Editing a nanobody against a response regulatory domain

An arginine on a strand of the target, with a long, positively charged side chain, stands out from the alanine and leucine on either side of it. Nearby runs a helix that mixes nonpolar and charged residues. This surface belongs to a response regulatory domain-containing protein from the Rhizobium/Agrobacterium group, against which a nanobody (VHH) of 120 residues was edited.

Target sequence: MTLISKLPLPISRVLVLEDNFLIALDAEDMLRKLGVLHVEIAVNLAQASALLSENAFDFALLDVDLGHETSFGFAERLAGQGIAFGFVSGYDEGADFPPALRARARLSKPFDEEMLRAFLIAVLETSSDLKASRG

Starting nanobody sequence: QLQLVESGGGLVQAGGSLRLSCTASGFTNVMGWFRQGPGKEREFVASISRRSGSTYYADSVKGRFTISRDNAKNTLYLQMNSLKSEDTAVYYCAAFSLERGGGGIATLYWGKGTRVTVSS

Predicted starting complex, target first:
């Protein structure tokens, strides 16, 4: 088993938005094993907003379903700031994505470290392509 | 929807070589190989990204296996050298694809697998 690998782009600070704290800690552990230096966990939108105002994030991993609300509004805010992000969702989450978010990547739960790594590479390389084509 | 078709599996003596291929029916961002040996869970073998060509290998195959891709042909390769009996498995091609131009969801896709048997 490989414990640490480098991502194709530098990622130093990641936001994890996930209302189940034990699931968020597991995601943090995987991210640290992939070489992410700083992981901030938010269990609700208020915490996520506060962390976003205080930190410069390179990437955000967003659970779609946060109980009584979704992460979609927060994701649109991240898109407006040019912050890369990807969604995670469970089997039962057939949510209608807003049009602005339909092209965004989604990783199904459960996932392991290698699935998360492939997901991050795919998302970051796609974001880099979009920036280059607009440049 | 995205289809992955593996080929190149077979029976080989220990110390021998095989080259696996996987053809994708469309654009992929990351492709890789996983394998499942008899009575074991599926495990990661190697992956390669489209844009940078960055490669990653499981420790058990480093130095023996080489992953590559031909983006013009949407084809992934795994060159397996110095094969050992513990390399016996069904090898699965896998891909993440972020669809272009559509309201699609990025999905991890799997091929049906190709069997590799390494005789001692």
């Amino acid at each position: 088993m490989t414990l640490i690998s480098k991502l194709p782009l530098p990622i130093s600070r990641v936001l994890v938005l996930e209302d189940n704290f034990l699931i968020a800690l597991d995601a943090e552990d995987m991210l640290r094993k992939l070489g992410v230096l700083h992981v901030e966990i938010a269990v609700n939108l208020a915490q996520a907003s506060a962390l976003l105002s205080e930190n410069a994030f390179d990437f955000a991993l967003l659970d779609v379903d946060l109980g009584h609300e979704t992460s979609f509004g927060f994701a649109e805010r991240l898109a407006g700031q040019g912050i890369a992000f990807g969604f995670v969702s469970g089997y039962d989450e057939g949510a209608d994505f807003p049009p602005a978010l339909r092209a965004r990547a989604r990783l199904s739960k459960p996932f392991d470290e290698e699935m998360l790594r492939a997901f991050l590479i795919a998302v970051l390389e796609t974001s880099s392509d979009l920036k280059a084509s607009r440049g | 929807q995205l289809q992955l078709v593996e080929s190149g599996g077979g029976l080989v003596q220990a110390g021998g070589s095989l080259r696996l291929s996987c053809t994708a029916s469309g654009f992929t961002n990351v492709m890789g190989w996983f394998r499942q040996g008899p009575g074991k869970e599926r495990e990661f073998v190697a992956s390669i990204s489209r844009r940078s060509g960055s490669t990653y290998y499981a420790d058990s195959v480093k130095g023996r296996f080489t992953i590559s891709r031909d983006n013009a042909k949407n084809t992934l390769y795994l060159q397996m050298n110095s094969l050992k009996s513990e390399d016996t498995a069904v090898y699965y091609c896998a891909a993440f694809s972020l669809e272009r131009g559509g309201g699609g969801i990025a999905t991890l896709y799997w091929g049906k697998g190709t069997r590799v048997t390494v005789s001692s």

However plausible they seem, all structures and binding outcomes described here were computed, and none was measured. Residues are numbered sequentially along each chain, without an antibody numbering scheme, and CDR1 to CDR3 denote the nanobody's variable loops. Each trial was built on and compared with the best design so far, called the current lead.

1. Carrying F96L+I105E+L108V, the binder was predicted to bind worse than the current lead, the starting design. These CDR3 edits shrank two hydrophobic side chains and replaced a third with an acid. Neither design could be placed reliably on the target, so no contact explained the decline, and the edits were dropped.

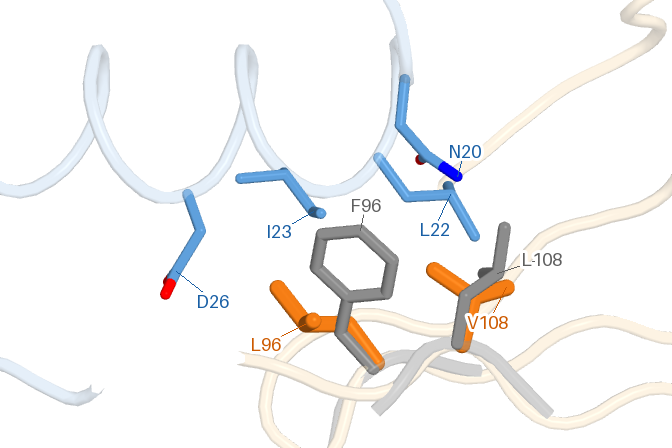
F96L and L108V near target Asn20, Leu22, Ile23 and Asp26, with the old binder laid onto the new pose, old side chains in gray, new ones in orange and target residues in blue. These views use one predicted model apiece and draw its polar contacts as dashes; some don't hold up in repeat predictions, and the text doesn't count them.

2. R100F was predicted to favor complex formation. Exchanging a flexible cation in CDR3 for an aromatic ring gave the binder a defined position on the target, which it had lacked. Phe100 itself made no consistent contact, so the benefit may have been indirect, perhaps through loop shape or the removal of positive charge. The edit was carried forward.

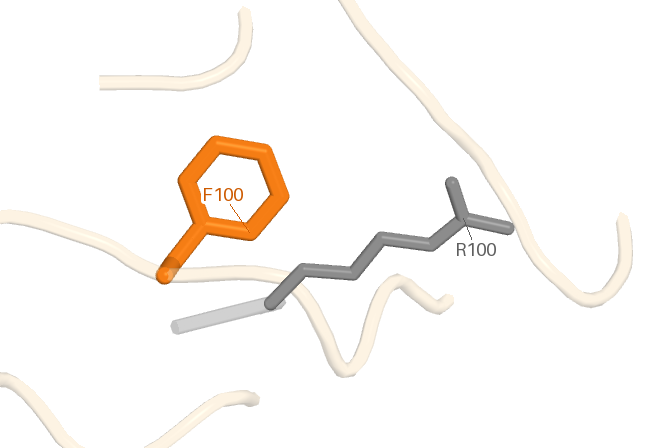
R100F, with the old binder laid onto the new pose and no target residue near enough to draw.

3. For the G103D+I105E+L108R variant, the predicted affinity improved. In CDR3, Arg108 kept the contact that leucine had made with target Met115 and added a salt bridge to target Asp112, a pairing suited to its aliphatic stem and charged tip. Binder Ile105 had rested against target Phe97, Arg102 and Arg106, whereas Glu105 hydrogen-bonded to target Ser108. Asp103 grazed target Arg102, Arg104 and Arg106, where glycine had made no lasting contact. The pose also shifted: binder Ser52 gained a backbone hydrogen bond to target Glu125, binder Leu98 met target Phe119, and binder Asn29 lost its hydrogen bond to target Thr126. No single edit could be credited, and all three were kept.

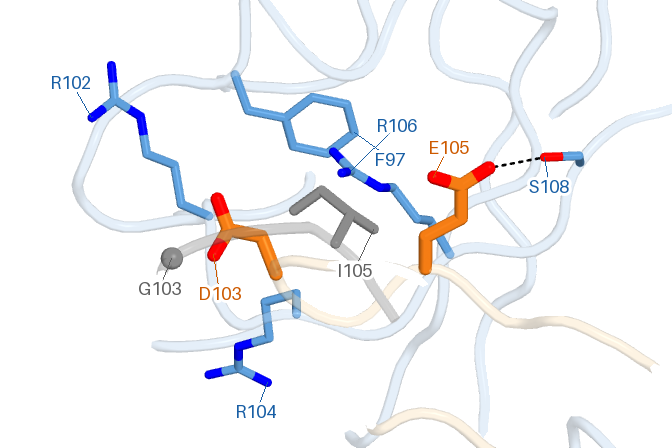
I105E and G103D with target Phe97, Arg102, Arg104, Arg106 and Ser108.

4. The S49E variant was predicted to engage the target far less strongly than the current lead did. Ser49, in CDR2, had hydrogen-bonded to Glu125 on the target helix, and the variant had no dependable pose. A longer, acidic side chain probably both crowded and repelled that glutamate. Serine was retained.

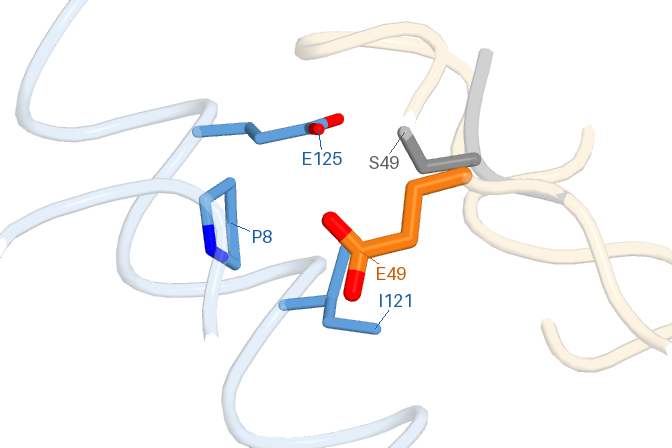
S49E laid onto the earlier pose, with target Pro8, Ile121 and Glu125.

5. Carrying N29D+F96Y+E105L, the binder was expected to bind far worse than the current lead. Asn29 in CDR1 had touched target Ala122, binder Phe96 had nestled among target Leu107, Ala118, Phe119 and Ala122, and binder Glu105 had bonded to target Ser108. The variant could not be positioned with confidence and was discarded. Bringing a charge or a hydroxyl to this nonpolar surface may have been costly, although the edits were not separated here.

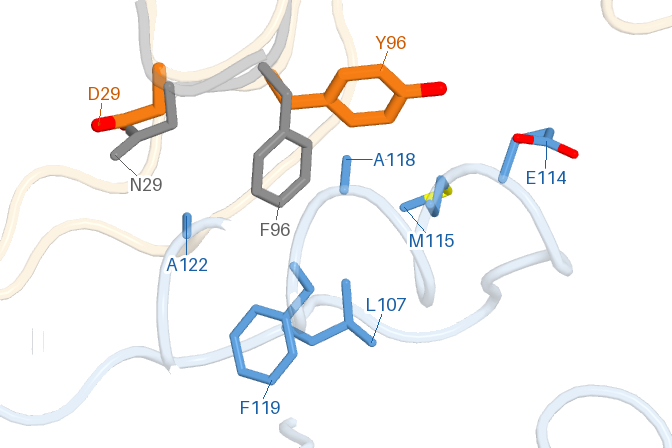
F96Y and N29D with target Leu107, Glu114, Met115, Ala118, Phe119 and Ala122.

6. G101E likely favored complex formation, according to the computation. Neither residue at this CDR3 position held a contact with the target. Elsewhere, binder Asp103 gained a salt bridge to target Arg106, while binder Phe96 and Ser54 reached target Met115 and Pro8, respectively. Replacing a flexible glycine may have steadied the loop, or the added charge may have suited the target's basic stretch. The edit joined the current lead.

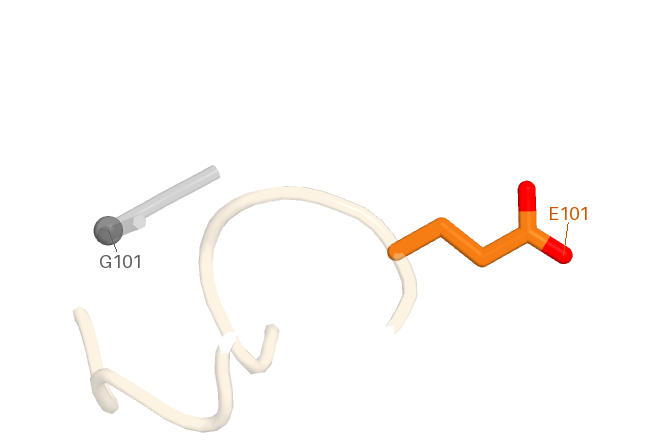
G101E, with the old binder superposed on the new pose and no target residue within drawing range.

7. For the F96L+G104Q+R108V variant, the computed affinity declined sharply. In the current lead, Phe96 lay against the target helix, Gly104 made a main-chain hydrogen bond with the backbone of target Arg106, and Arg108 paired with target Asp112. No reliable pose remained after editing. Valine cannot form that salt bridge, leucine offers less surface than phenylalanine, and glutamine allows fewer backbone shapes than glycine, so any of the three could have contributed. None was kept.

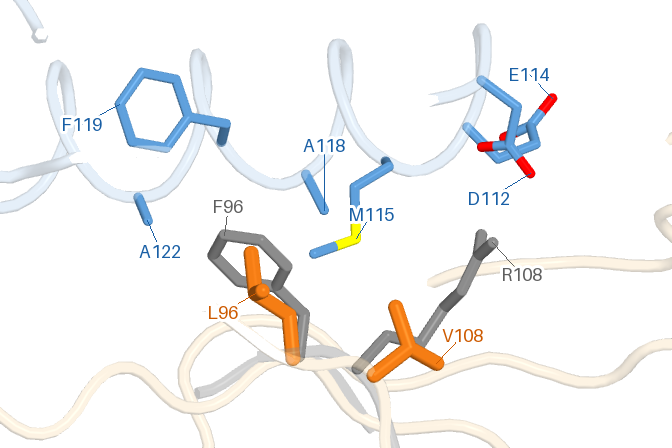
F96L and R108V laid onto the earlier pose, with target Asp112, Glu114, Met115, Ala118, Phe119 and Ala122.

8. The T107I variant, as modelled, engaged the target much less strongly than the current lead did. Thr107 in CDR3 had only brushed target Met115, yet the variant lost its defined placement. So slight a contact did not explain so large a loss; the loop itself may have needed threonine's hydroxyl or smaller size. Threonine stayed.

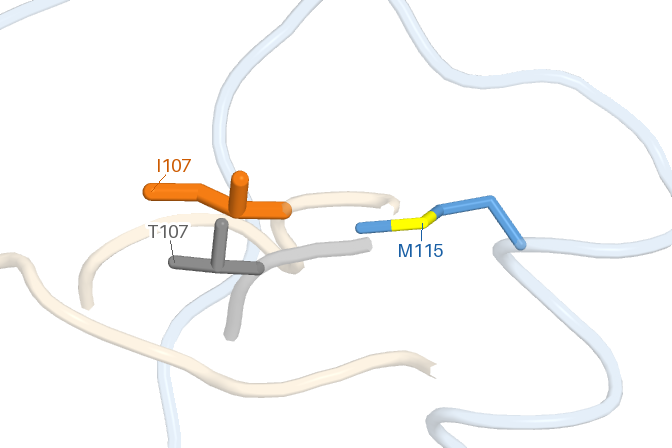
T107I laid onto the earlier pose, beside target Met115.

9. Carrying E99D, the binder was predicted to bind much like the current lead. The edit shortened a CDR3 side chain while preserving its charge, and neither acid contacted the target consistently. Binder Phe100 gained a contact with target Thr126, while binder Asp103 lost its salt bridge to target Arg106. The edit was not adopted in this trial.

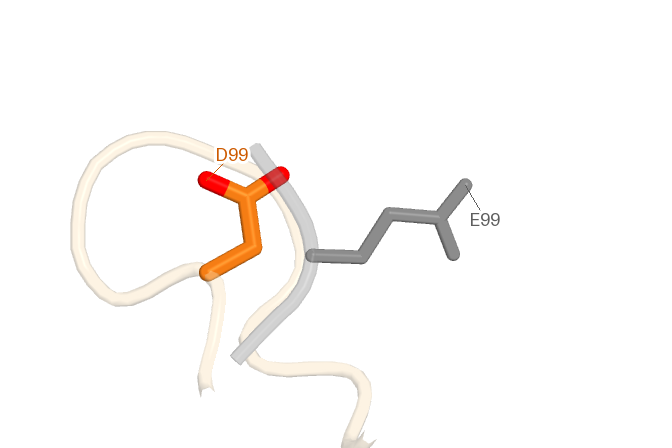
E99D, with no target residue close enough to appear.

10. Y56W+F96W+R108K was predicted to disfavor complex formation strongly. Tyr56, at the end of CDR2, had lain against target Ser5, Lys6, Leu7, Arg117 and Ile121 and hydrogen-bonded to the Lys6 backbone. Binder Phe96 and Arg108 had held the target helix and Asp112. Although each edit preserved chemical class, the variant found no trustworthy pose and was dropped. The tryptophans may have been too bulky, or lysine may have matched Asp112 less well.

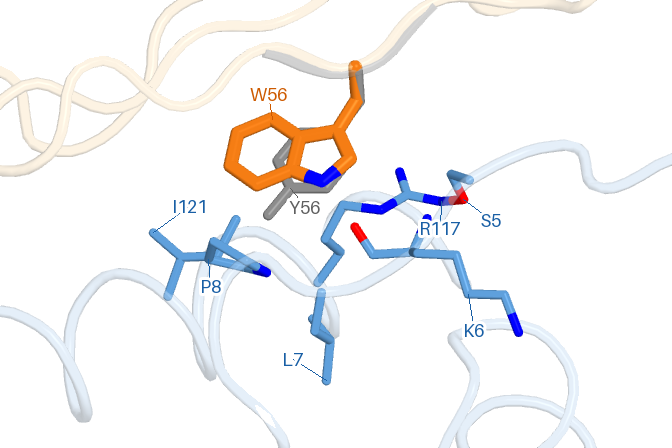
Y56W laid onto the earlier pose, with target Ser5, Lys6, Leu7, Pro8, Arg117 and Ile121.

11. For the R51Y variant, the predicted affinity fell steeply. Arg51 in CDR2 had stretched along target Glu125 and Asp129, with a backbone hydrogen bond to the former and a salt bridge to the latter. With tyrosine, the binder's placement became uncertain. This acidic end of the helix probably preferred a flexible cation to a neutral ring, and arginine was retained.

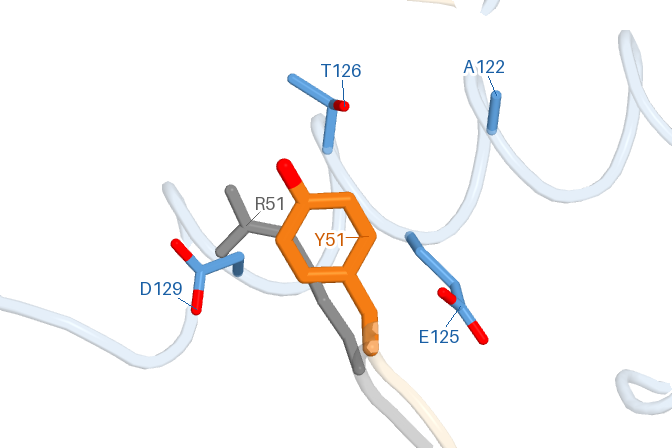
R51Y laid onto the earlier pose, with target Ala122, Glu125, Thr126 and Asp129.

12. The F96L+E105Y+R108I variant was computed to engage the target far less strongly than the current lead did. Leu96 still reached target Ala118 and Phe119 but no longer Met115 or Ala122. Ile108 kept target Met115 but gave up the salt bridge to Asp112. Binder Glu105, by now salt-bridged to target Arg106, became a tyrosine that leaned on that arginine and hydrogen-bonded to the backbone of target Glu93. Binder Asp103 also lost its salt bridge, and binder Ala106 parted from target Leu107. Lost charge pairing and thinner packing plausibly shared the blame, and the edits were rejected.

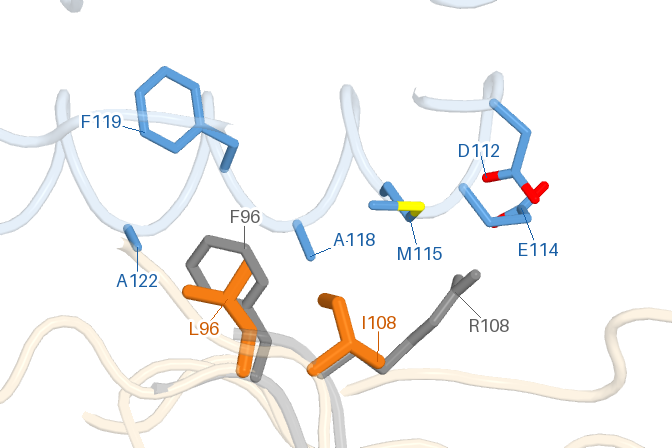
F96L and R108I with target Asp112, Glu114, Met115, Ala118, Phe119 and Ala122.

13. Carrying E105L, the binder was expected to bind about as well as the current lead. Leucine traded the salt bridge to target Arg106 for packing against the same residue, and binder Arg51 lost its packing with target Asp129. The charge at position 105 thus seemed dispensable. This suggested that N29D or F96Y lay behind the loss in trial 5, although the background differed. Glu105 remained.

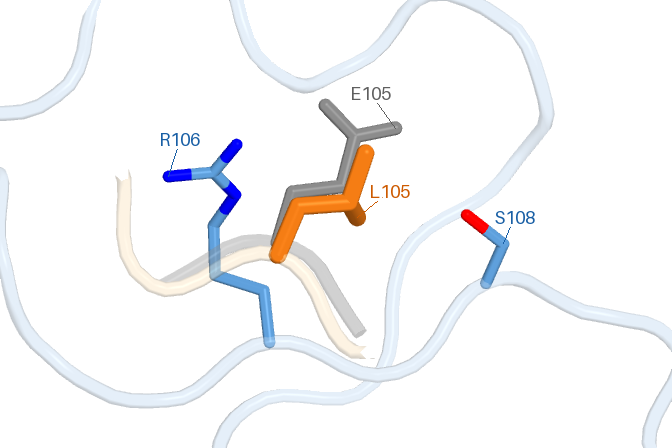
E105L with target Arg106 and Ser108.

14. R51H+Y56N+D103Y likely disfavored complex formation, and by a wide computed margin. His51 preserved the contacts with target Glu125 and Asp129, except that a hydrogen bond replaced the salt bridge. The smaller Asn56 hydrogen-bonded to target Ser5 and Glu114 but lost Lys6, Leu7 and Ile121. Tyr103 kept the backbone hydrogen bond to target Arg106 without the charge pairing, and binder framework residue Phe34 left target Glu114. The new hydrogen bonds apparently did not repay these combined losses, and the variant was set aside.

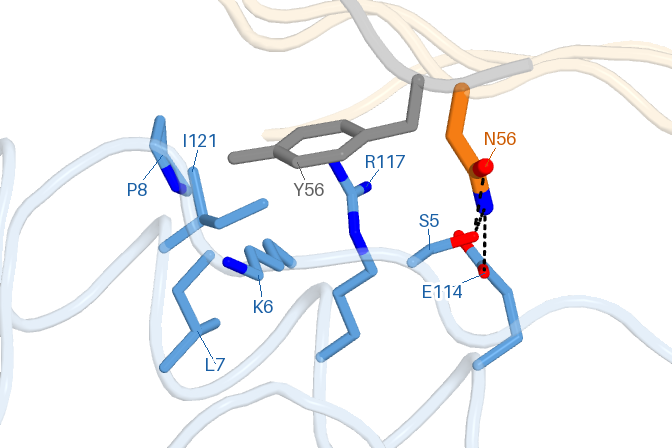
Y56N with target Ser5, Lys6, Leu7, Pro8, Glu114, Arg117 and Ile121.

15. For the R50I+L98V+E99D variant, the predicted affinity improved. Arg50 in CDR2 had only skimmed target Glu125, and Ile50 made no stable contact, nor did either acid at position 99. Val98 kept leucine's contact with target Ala105 and added Ala122. Binder Phe96 reached target Leu107, and binder Phe100 settled against target Ala122 and Thr126. In exchange, binder Arg51 and Ser52 lost their backbone hydrogen bonds to target Glu125, and binder Ser54 left target Pro8. Closer CDR3 packing may have outweighed these losses. E99D alone had been neutral, pointing to the other edits or to the combination. All three were kept.

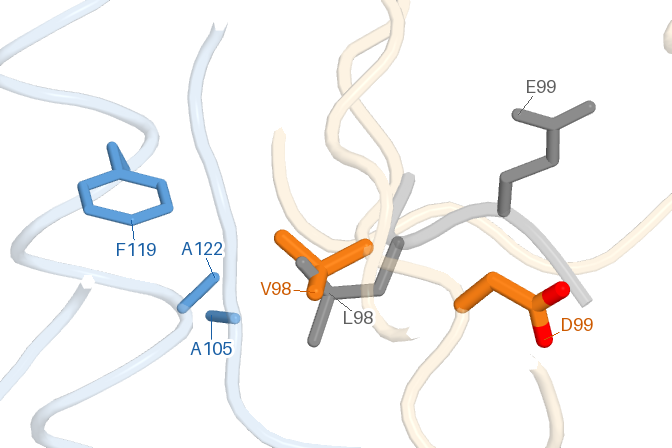
L98V and E99D with target Ala105, Phe119 and Ala122.

The best design overall came from trial 15 and carried R50I+L98V+E99D+R100F+G101E+G103D+I105E+L108R. It was predicted to bind far better than the starting nanobody, through a confidently modelled interface.

Final nanobody sequence: QLQLVESGGGLVQAGGSLRLSCTASGFTNVMGWFRQGPGKEREFVASISIRSGSTYYADSVKGRFTISRDNAKNTLYLQMNSLKSEDTAVYYCAAFSVDFEGDGEATRYWGKGTRVTVSS

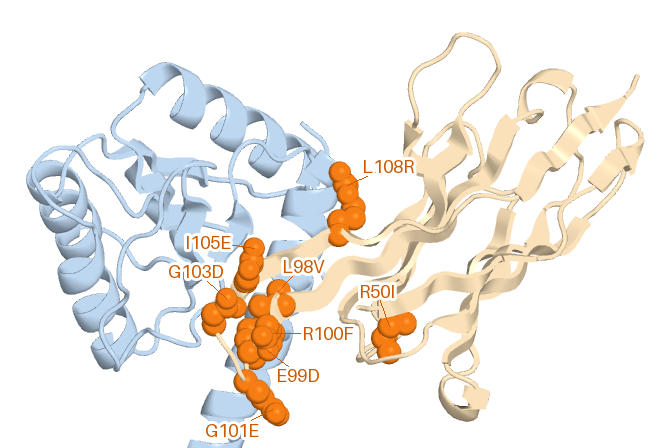
The whole final complex, with the target in pale blue, the binder in pale orange and side chains that differ from the start as orange spheres.

Against this target, the predictions favored a nonpolar center flanked by matched charges. Binder Phe96 covered target Leu107, Ala118 and Phe119, supported along the helix by binder Val30, Val98 and Phe100, while binder Tyr56 spanned target Lys6, Arg117 and Ile121. On either side, arginines at binder positions 51 and 108 paired with target Asp129 and Asp112, and small serines at 49 and 52 hydrogen-bonded to target Glu125. Binder Asp103, Gly104 and Ala106 held target Arg106 through backbone hydrogen bonds. Position 105 accepted glutamate or leucine, and position 99 either acid. The predictions argued against glutamate at 49, tyrosine at 51 and isoleucine at 107. They also disfavored replacing Tyr56, Phe96, Gly104 or Arg108, although that evidence came only from combined edits.